# Binder design review: KdsC phosphatase

The target is the 3-deoxy-D-manno-octulosonate 8-phosphate phosphatase KdsC from Gammaproteobacteria.

Target sequence: MTSGDNNHAALDSELRALAARIELVVFDVDGVLTDGRLYLGDDGTEFKAFHVRDGHGFKLLREAGVKVAALSGRRSSAVIRRMDELQVDMYRQGCQHKDRDFLDLLQHLGIDRQATAYLGDDVIDLPAMRLAALPVAVADAHPRVRAMARWITTLGGGRGAARELCDLIVDAREAAPLPE

Starting minibinder: SKEFEKEEIKEFKEILQKLAKKKVKVIDGGEEKPFDETTIEALMDEVKDDPDFFESLKEMVEIMAEKLDEKEKKQ

Computed backbone of the complex, before any changes:
């Protein structure tokens, strides 16, 4: 098993079985749904570039009965607007202790920790990733985050990485078993 | 279809150049950087190989330009 690197393509049967049982996916925002860049207008208004395929991935998860949540260490109206547009089930901003916020999401949504995936990019994500059943890193994540992840996307944050996880879960829930 | 894409990319660059004149800034890796020609050239390189990112970034910059124009009219 190649920890954290899926460039060579075949999912192992254990990963597919785990993905098929996911009921909640929790996404970090900056560096996962974006490439980590923030654009500021002259009045300090914050803008972020979100990837269109990630948005469609959230729709596919919802249609498959999988809940979607987001945790952000920053506070931004751009995030509020995007999460509302995508009809995510729950999101939190200003997260300083993502393990606590992650557990709070699970409690409010009624989801077992063993049915969760978490997609992160930086060390602030590690506490939540340690709690999730399926910890995932984007391709350009911090080395420590990649080392902990059960699976690493081929695309970077803000470039479709979140969509890859959405597809993994949807495909696993719908697809026939794949050869090993 | 490549000719159409080249025109869209040209128009996108023009919007970025207009935003540069409006004192827009970018935070990248925790560091505040000016939105200058170097930043614009890097963004243009990034969008050439990712049409979905191009559409997302174009949407964001159009919203940003619209909001900055609205602020100027009210002042």
């Amino acid at each position: 098993m190649t920890s954290g690197d899926n460039n060579h393509a075949a999912l192992d049967s254990e990963l597919r079985a785990l993905a098929a049982r996911i009921e909640l996916v929790v996404f970090d925002v900056d560096g996962v749904l974006t490439d980590g860049r923030l654009y500021l207008g002259d009045d300090g208004t914050e803008f972020k570039a979100f990837h269109v395929r990630d948005g469609h991935g959230f729709k596919l998860l919802r249609e498959a009965g999988v809940k979607v949540a987001a945790l952000s260490g920053r506070r931004s109206s751009a995030v509020i607007r995007r999460m509302d547009e995508l009809q995510v089930d729950m999101y939190r901003q200003g997260c300083q202790h993502k393990d606590r916020d992650f557990l709070d999401l699970l409690q409010h949504l009624g989801i077992d920790r063993q049915a969760t995936a978490y997609l992160g990019d930086d060390v602030i994500d590690l506490p939540a990733m340690r709690l999730a059943a399926l910890p995932v890193a984007v391709a350009d994540a911090h080395p420590r985050v990649r080392a902990m992840a059960r699976w690493i996307t081929t695309l970077g944050g803000g470039r479709g990485a979140a969509r890859e996880l959405c597809d993994l879960i949807v495909d696993a829930r719908e697809a026939a078993p794949l050869p090993e | 279809s490549k000719e159409f894409e080249k025109e869209e990319i040209k128009e996108f660059k023009e919007i970025l150049q207009k935003l540069a004149k409006k004192k827009v800034k970018v935070i990248d890796g925790g560091e505040e950087k000016p939105f200058d020609e170097t930043t614009i050239e890097a963004l243009m390189d990034e969008v050439k190989d990712d049409p979905d990112f191009f559409e997302s970034l174009k949407e964001m910059v159009e919203i940003m330009a619209e909001k900055l124009d609205e602020k100027e009219k009210k002042q």

All structures here are modeled, and every effect on binding is a prediction drawn from them, not a measurement.

## The binder's third helix

Introducing F53Y/I63E into the binder leaves its predicted affinity for the target about the same. Both positions lie in the third helix. Binder Phe53 rests against target Arg159, and tyrosine keeps that contact while adding hydrogen bonds to target Asp35 and Arg37. Binder Ile63 only grazes target Phe47, whereas glutamate lies against the ring and forms a salt bridge with target Arg81. The new polar contacts may only repay the cost of taking these groups out of water. The starting design remains the running best.

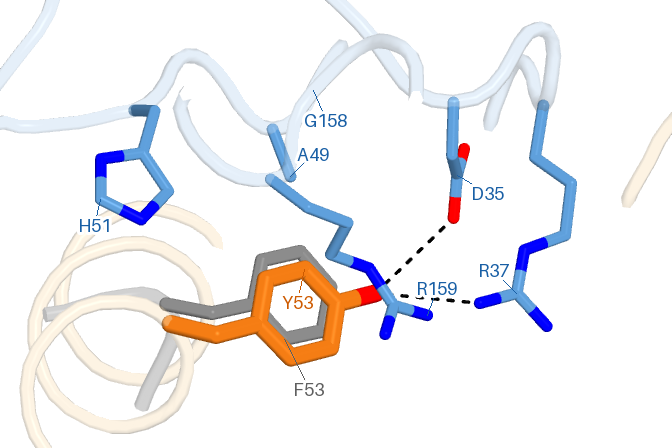
F53Y near target Asp35, Arg37 and Arg159, with the old side chain in gray, the new one in orange and target residues in blue, as in all close-ups. Each close-up shows one of several predicted models, with close polar atoms joined by dashes; a bond that most other predictions lack is treated as absent in the text.

Predicted affinity for the target after K25M/S56T is sharply reduced. Position 25, in the binder's first strand, keeps its backbone hydrogen bond to target Leu40. Ser56, in the third helix, hydrogen-bonds to the backbone of target Phe50 and Val52. Threonine keeps those bonds and also presses against target Ala49, Phe50 and His51. Its extra methyl group may crowd a site sized for serine, although this variant cannot separate the two substitutions. Neither is kept.

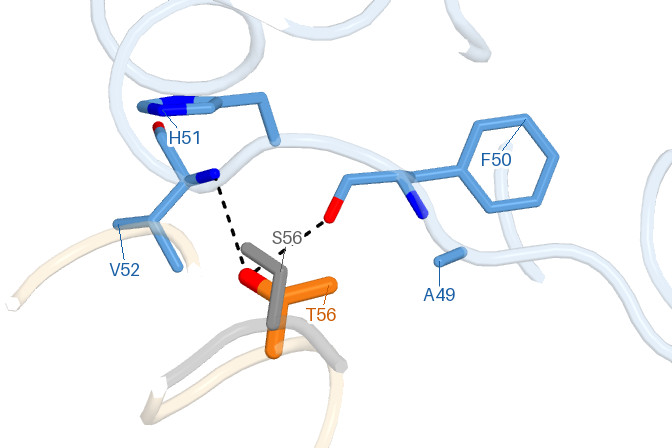
S56T beside target Ala49, Phe50, His51 and Val52.

M60L/K67H is expected to leave the complex with the target essentially unchanged. Binder Met60, in the third helix, lies across target Tyr39, Phe47, Lys48 and Ala49, and leucine reaches the same residues. Two turns along, binder Lys67 leans on target Phe47. Histidine preserves that contact, adds one with target Thr45, and hydrogen-bonds to target Asp43 and Thr45. Binder Lys71 also gains a salt bridge to target Asp43. Either both substitutions matter little or their effects cancel, and the running best stands.

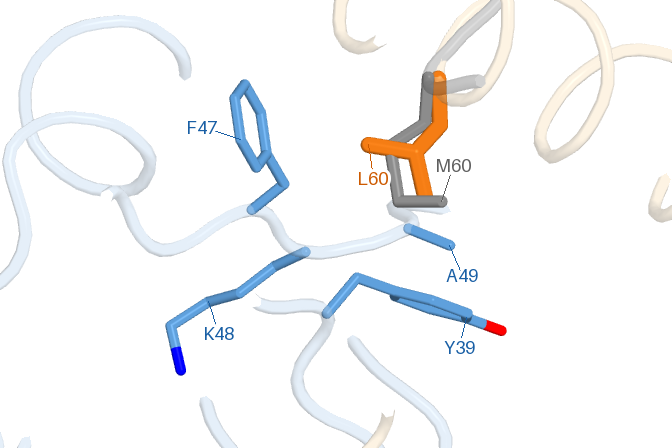
M60L among target Tyr39, Phe47, Lys48 and Ala49.

Judged against the running best, S56T/M60L confers greatly diminished binding in the model. Binder Leu60 again covers methionine's partners. Binder Thr56 contacts target Ala49 and Phe50 and keeps the hydrogen bond to the Val52 backbone, but loses the one to Phe50. Elsewhere, binder Asp28 gains a salt bridge with target Arg37, and binder Lys71 trades target Asp42 for Asp43. The variant is dropped. S56T has now suffered a large setback with two different partners, which suggests that a branched side chain fits poorly against this target loop.

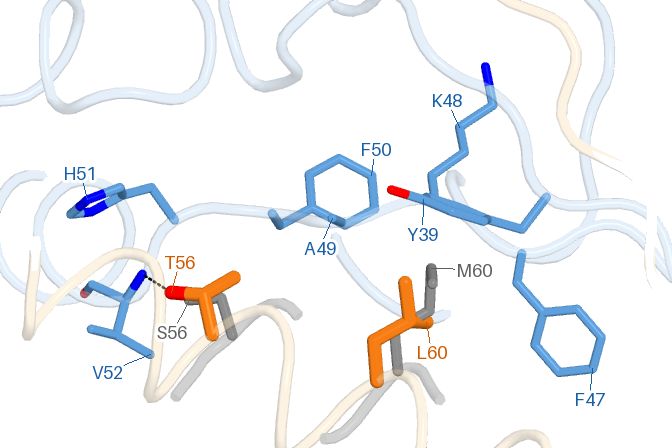
S56T and M60L with target Tyr39 and the stretch from Phe47 to Val52.

For the binder carrying D52E/M64R, predicted association with the target is strongly disfavored relative to the running best. In the third helix, binder Asp52 sits against target His51, Val52 and Arg53 and forms a salt bridge with that arginine. Binder Met64 covers target Tyr39 and Phe47. The variant has no reliably modeled binding arrangement, so its new contacts cannot be read. Glutamate may be too long for the first site, or arginine may bring an unwelcome charge to the aromatic second one. Both are discarded.

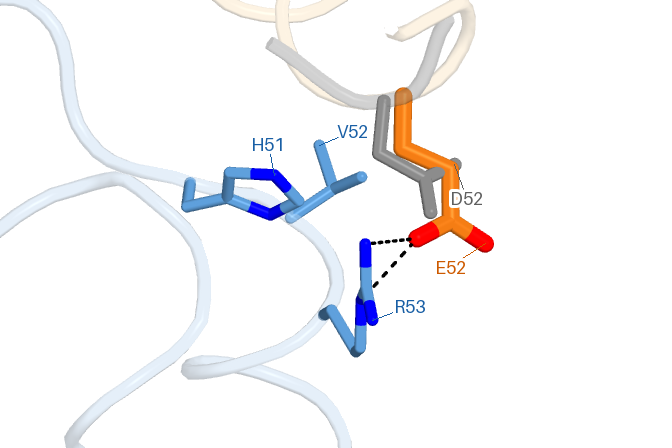
D52E with target His51, Val52 and Arg53.

Introducing F53Y/M60L into the binder decreases its predicted affinity. Binder Tyr53 still meets target Arg159 and hydrogen-bonds to Asp35, this time without the bond to Arg37. Binder Leu60 retains methionine's partners, and binder Asp28 pairs with target Arg37. These contacts do not explain the decline. Each substitution appeared earlier in a neutral pair, so small costs may be adding up, or the earlier partners may have masked them. The starting design is retained.

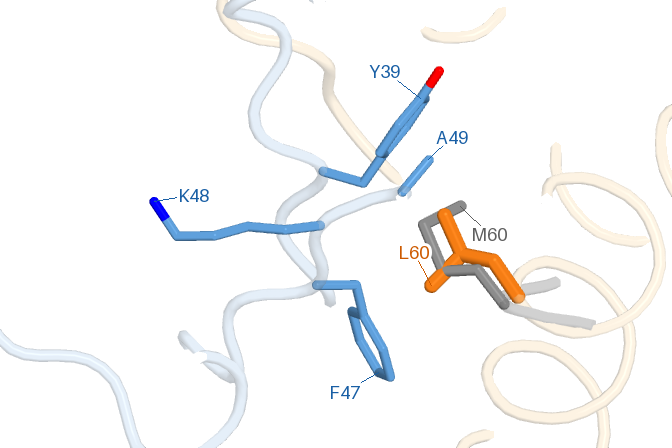
M60L facing target Tyr39, Phe47, Lys48 and Ala49.

## Around target Arg37 and Asp43

Computed affinity for the target improves after A42K/K67H. Binder Ala42, in the second helix, has no consistent target contact, and lysine there brings a positive charge near target Arg37, which is not an obvious benefit. Binder His67 again goes beyond lysine's contact with target Phe47, fitting against Thr45 and hydrogen-bonding to Asp43 and Thr45. A compact ring that can both pack and hydrogen-bond plausibly suits this mixed surface. If so, M60L may have offset its benefit earlier, but no variant isolates histidine. Both substitutions are carried forward in the new running best.

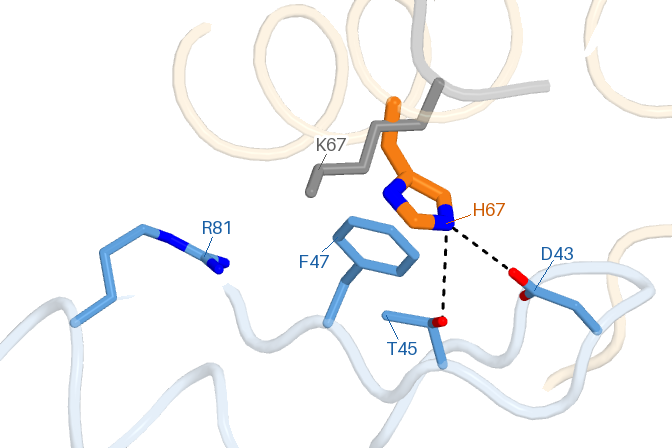
K67H near target Asp43, Thr45 and Phe47.

I63V/K71Y is expected to make no appreciable difference to the complex. In the running best, binder Ile63 rests on target Phe47, while the shorter valine only brushes Phe47 and Arg81. Near the end of the third helix, binder Lys71 forms a salt bridge with target Asp42 and touches Asp43. Tyrosine keeps only the Asp43 contact. Both positions appear tolerant, perhaps because an exposed salt bridge contributes little in competition with water. The running best is unchanged.

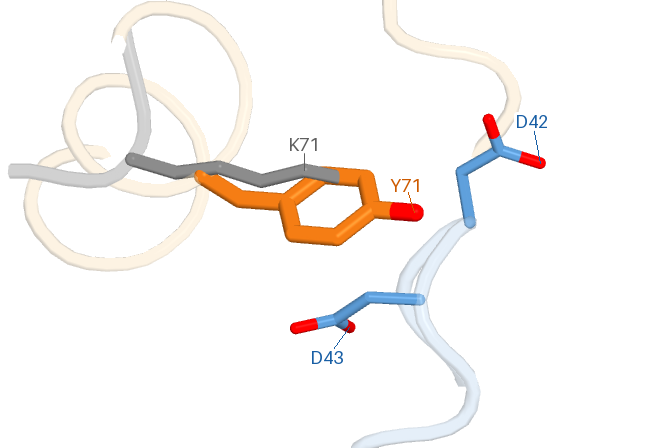
K71Y beside target Asp42 and Asp43.

## The paired strands and neighboring surfaces

Judged against the running best, I27Y/E46D confers diminished predicted binding. Ile27, in the binder's first strand, makes a backbone hydrogen bond with target Leu38 and nestles against Leu38 and Leu40. Tyrosine keeps the bond and the Leu38 contact but loses Leu40. In the second helix, binder Glu46 forms salt bridges with target Arg37 and Arg159 while lying near the like-charged Asp35, and aspartate reproduces that arrangement. Binder Asp28 gains its salt bridge to target Arg37. A poorer fit against the leucines is a possible cause, as is the shorter reach of aspartate. Neither substitution is adopted.

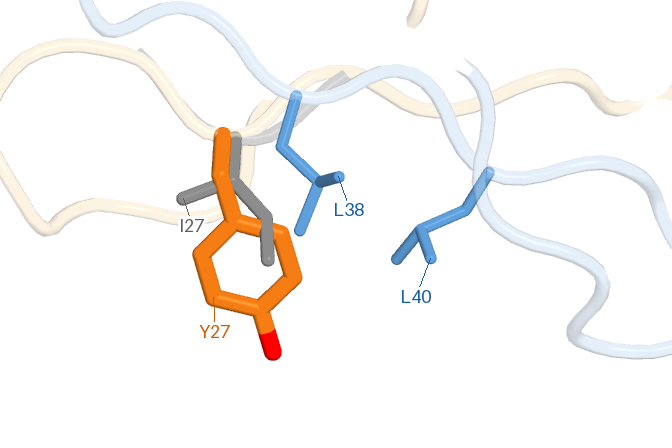
I27Y against target Leu38 and Leu40.

For the binder carrying D50S/M60L, modeled association is disfavored relative to the running best. Binder Asp50, in the loop before the third helix, makes only glancing contact with target Arg159 in the running best, and serine makes no steady contact. Binder Leu60 keeps the usual partners, but binder Ser56 loses its hydrogen bond to the target Val52 backbone. Binder Asp28 and Leu43 both gain interactions with target Arg37. Removing a negative charge near an arginine, or shifting the helix at Ser56, could account for the loss. The variant is set aside.

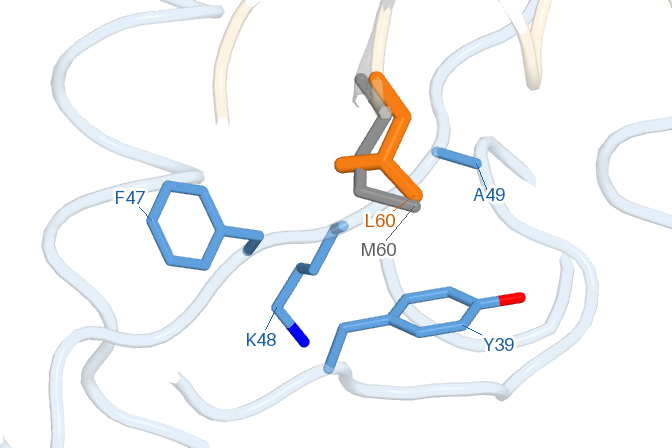
M60L with target Tyr39, Phe47, Lys48 and Ala49.

Introducing E46D/M60I into the binder lowers its predicted affinity. Binder Asp46 keeps glutamate's salt bridges and sits closer against target Arg159. Binder Ile60 contacts target Phe47 and Ala49 but gives up Tyr39 and Lys48, suggesting that a side chain branched near the backbone cannot span the patch as methionine does. Binder Lys71 loses its salt bridge to target Asp42, while binder Asp28, Asp52 and Phe53 gain contacts with target Arg37, Val52 and His51, respectively. E46D has now appeared in two weaker variants and may share responsibility. The running best holds.

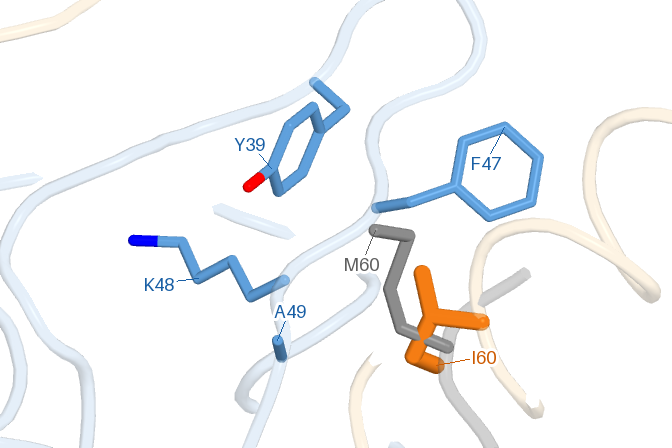
M60I among target Tyr39, Phe47, Lys48 and Ala49.

Predicted affinity for the target after E32F/L43M is reduced. Glu32, in the binder's second strand, skims target Leu40, and phenylalanine makes fuller contact with it. Leu43, in the second helix, lightly touches target Arg37 and Tyr39, and methionine settles against Tyr39. The added packing does not account for the result, and the cost may lie within the binder's own fold. The pair is not kept.

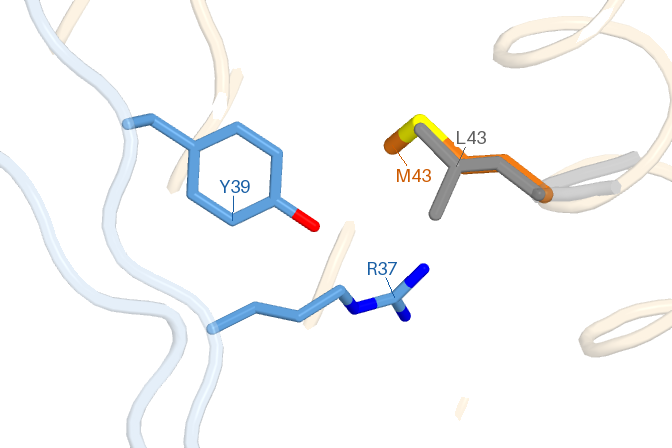
L43M near target Arg37 and Tyr39.

K25V/D28Y is expected to leave the complex about as stable as before. Both positions belong to the binder's first strand. Like lysine, Val25 makes a backbone hydrogen bond and a side-chain contact with target Leu40. Tyr28 keeps aspartate's contact with target Arg37 and extends to Gly36, while binder Ile27 loses touch with target Leu40. Strand pairing relies on backbone atoms, which may explain the tolerance. It also adds to the suspicion that S56T drove the decline of K25M/S56T. The running best stays.

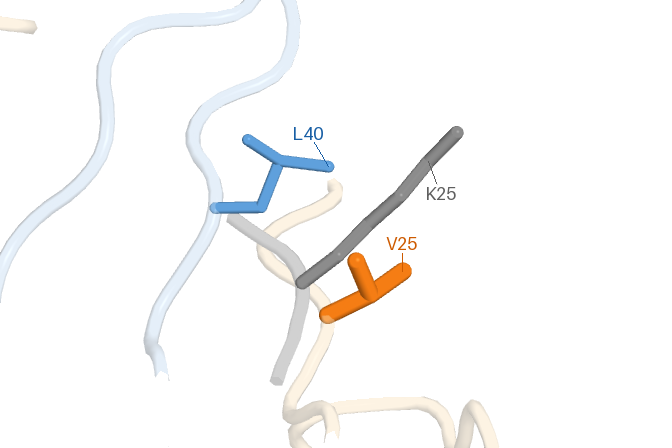
K25V beside target Leu40.

## The second helix and the target's charged loops

Judged against the running best, E46Q/H67Y confers weaker binding in the predictions. Binder Gln46 replaces the salt bridges to target Arg37 and Arg159 with a hydrogen bond to Arg37 alone, though it also removes the like-charge approach to Asp35. Binder Tyr67 reproduces histidine's interactions with target Asp43, Thr45 and Phe47, and binder Lys71 gains a salt bridge to Asp43. The lost charge at position 46 is the likelier cause, although the larger ring cannot be excluded. Neither substitution goes forward.

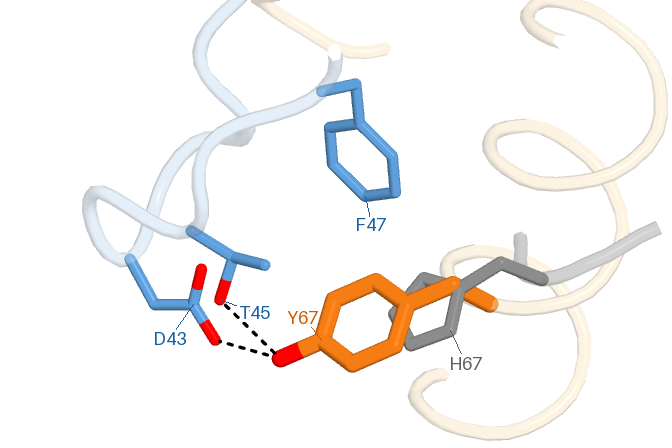
H67Y with target Asp43, Thr45 and Phe47.

For the binder carrying E32G/L43T, association is predicted to be less favorable than for the running best. Binder Gly32 loses the slight contact with target Leu40, and binder Thr43 loses those with Arg37 and Tyr39. Binder Met60 no longer reaches target Lys48, and the like-charge approaches of binder Lys42 and Glu46 disappear. Glycine tends to loosen strands and threonine is a poor helix former, so a less stable binder fold is a reasonable inference. The variant is dropped.

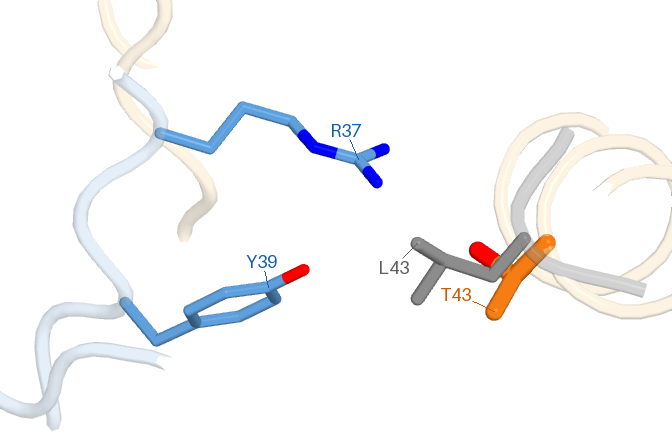
L43T near target Arg37 and Tyr39.

Introducing E46R/L57F into the binder decreases its computed affinity. Binder Arg46 forms a salt bridge with target Asp35, hydrogen-bonds to the Gly158 backbone and lies against Arg159, but now places a positive charge beside both Arg37 and Arg159. In the third helix, binder Phe57 firms up leucine's faint contacts with target Tyr39 and Ala49. Meanwhile binder Asp52 loses its salt bridge to target Arg53, and binder Phe53 leaves target Arg159. Despite small gains elsewhere, the charge reversal probably disturbs this arginine-rich region. The running best is retained.

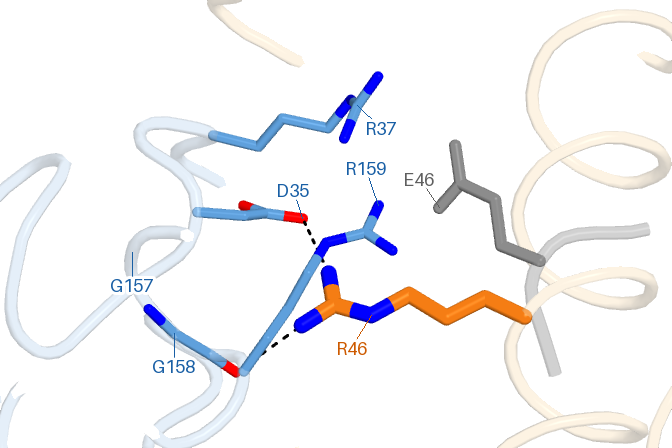
E46R among target Asp35, Arg37, Gly158 and Arg159.

Predicted affinity for the target after V24L/T39F is improved. Val24, in the loop before the binder's first strand, only grazes target Leu40, whereas leucine reaches Gly41. Thr39, in the second helix, has no stable target contact, while phenylalanine lies against target Arg37 and Tyr39. An aromatic ring suits both the flat face of an arginine and a neighboring tyrosine. Binder Asp28 and Lys71 gain salt bridges with target Arg37 and Asp43, but these also appear in weaker variants. The added packing is thus the more plausible explanation, though neither substitution can be credited alone. Both are kept in the new running best.

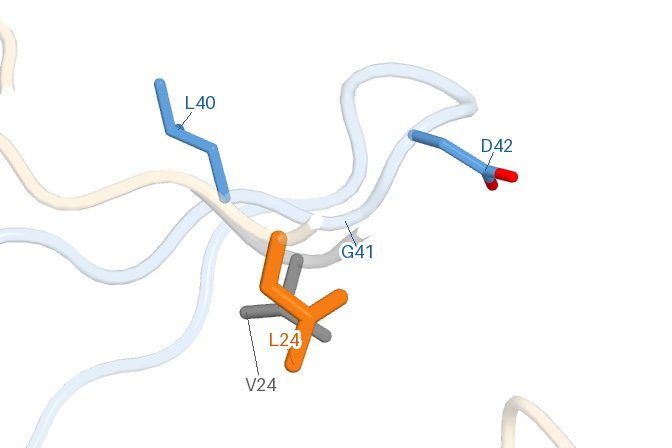
V24L beside target Leu40, Gly41 and Asp42.

## The resulting interface

The best design overall carries V24L/T39F/A42K/K67H. Its interface is modeled with confidence, and it is predicted to bind far better than the starting design.

Final sequence: SKEFEKEEIKEFKEILQKLAKKKLKVIDGGEEKPFDETFIEKLMDEVKDDPDFFESLKEMVEIMAEHLDEKEKKQ

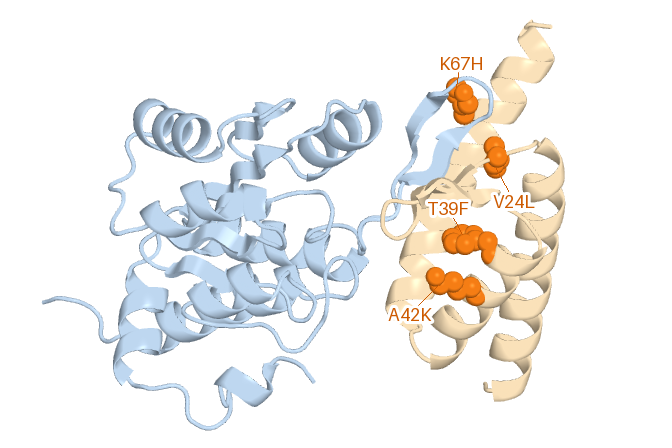
The final complex, with the target in pale blue, the binder in pale orange and side chains that differ from the start as orange spheres.

Every variant pairs two substitutions, so preferences at individual positions are inferences. The predictions favor a binder strand that pairs with target Leu38 and Leu40 through the backbone of binder positions 27 and 25, with isoleucine at 27 covering both leucines. Around target Tyr39 and Phe47, they favor hydrophobic side chains, namely methionine at binder positions 60 and 64 and phenylalanine at 39. Leucine at binder position 24 and histidine at 67 extend the interface toward target Gly41, Asp43 and Thr45. Binder Lys42 accompanies an improvement without an evident contact to justify it.

On the polar side, the predictions favor binder Glu46 between target Arg37 and Arg159, binder Asp52 against target Arg53, and the small binder Ser56 bonded to the backbone of target Phe50 and Val52. Binder positions 25, 28, 63 and 71 appear to allow more freedom.

The predictions argue most strongly against threonine at binder position 56 and the D52E/M64R combination. They also discourage shortening, neutralizing or reversing the charged side chain at 46, branched replacements for Met60, and the changes tried together at 32 and 43. Extra contacts alone are an unreliable guide on this target, since several variants gain them and are still predicted to bind less well.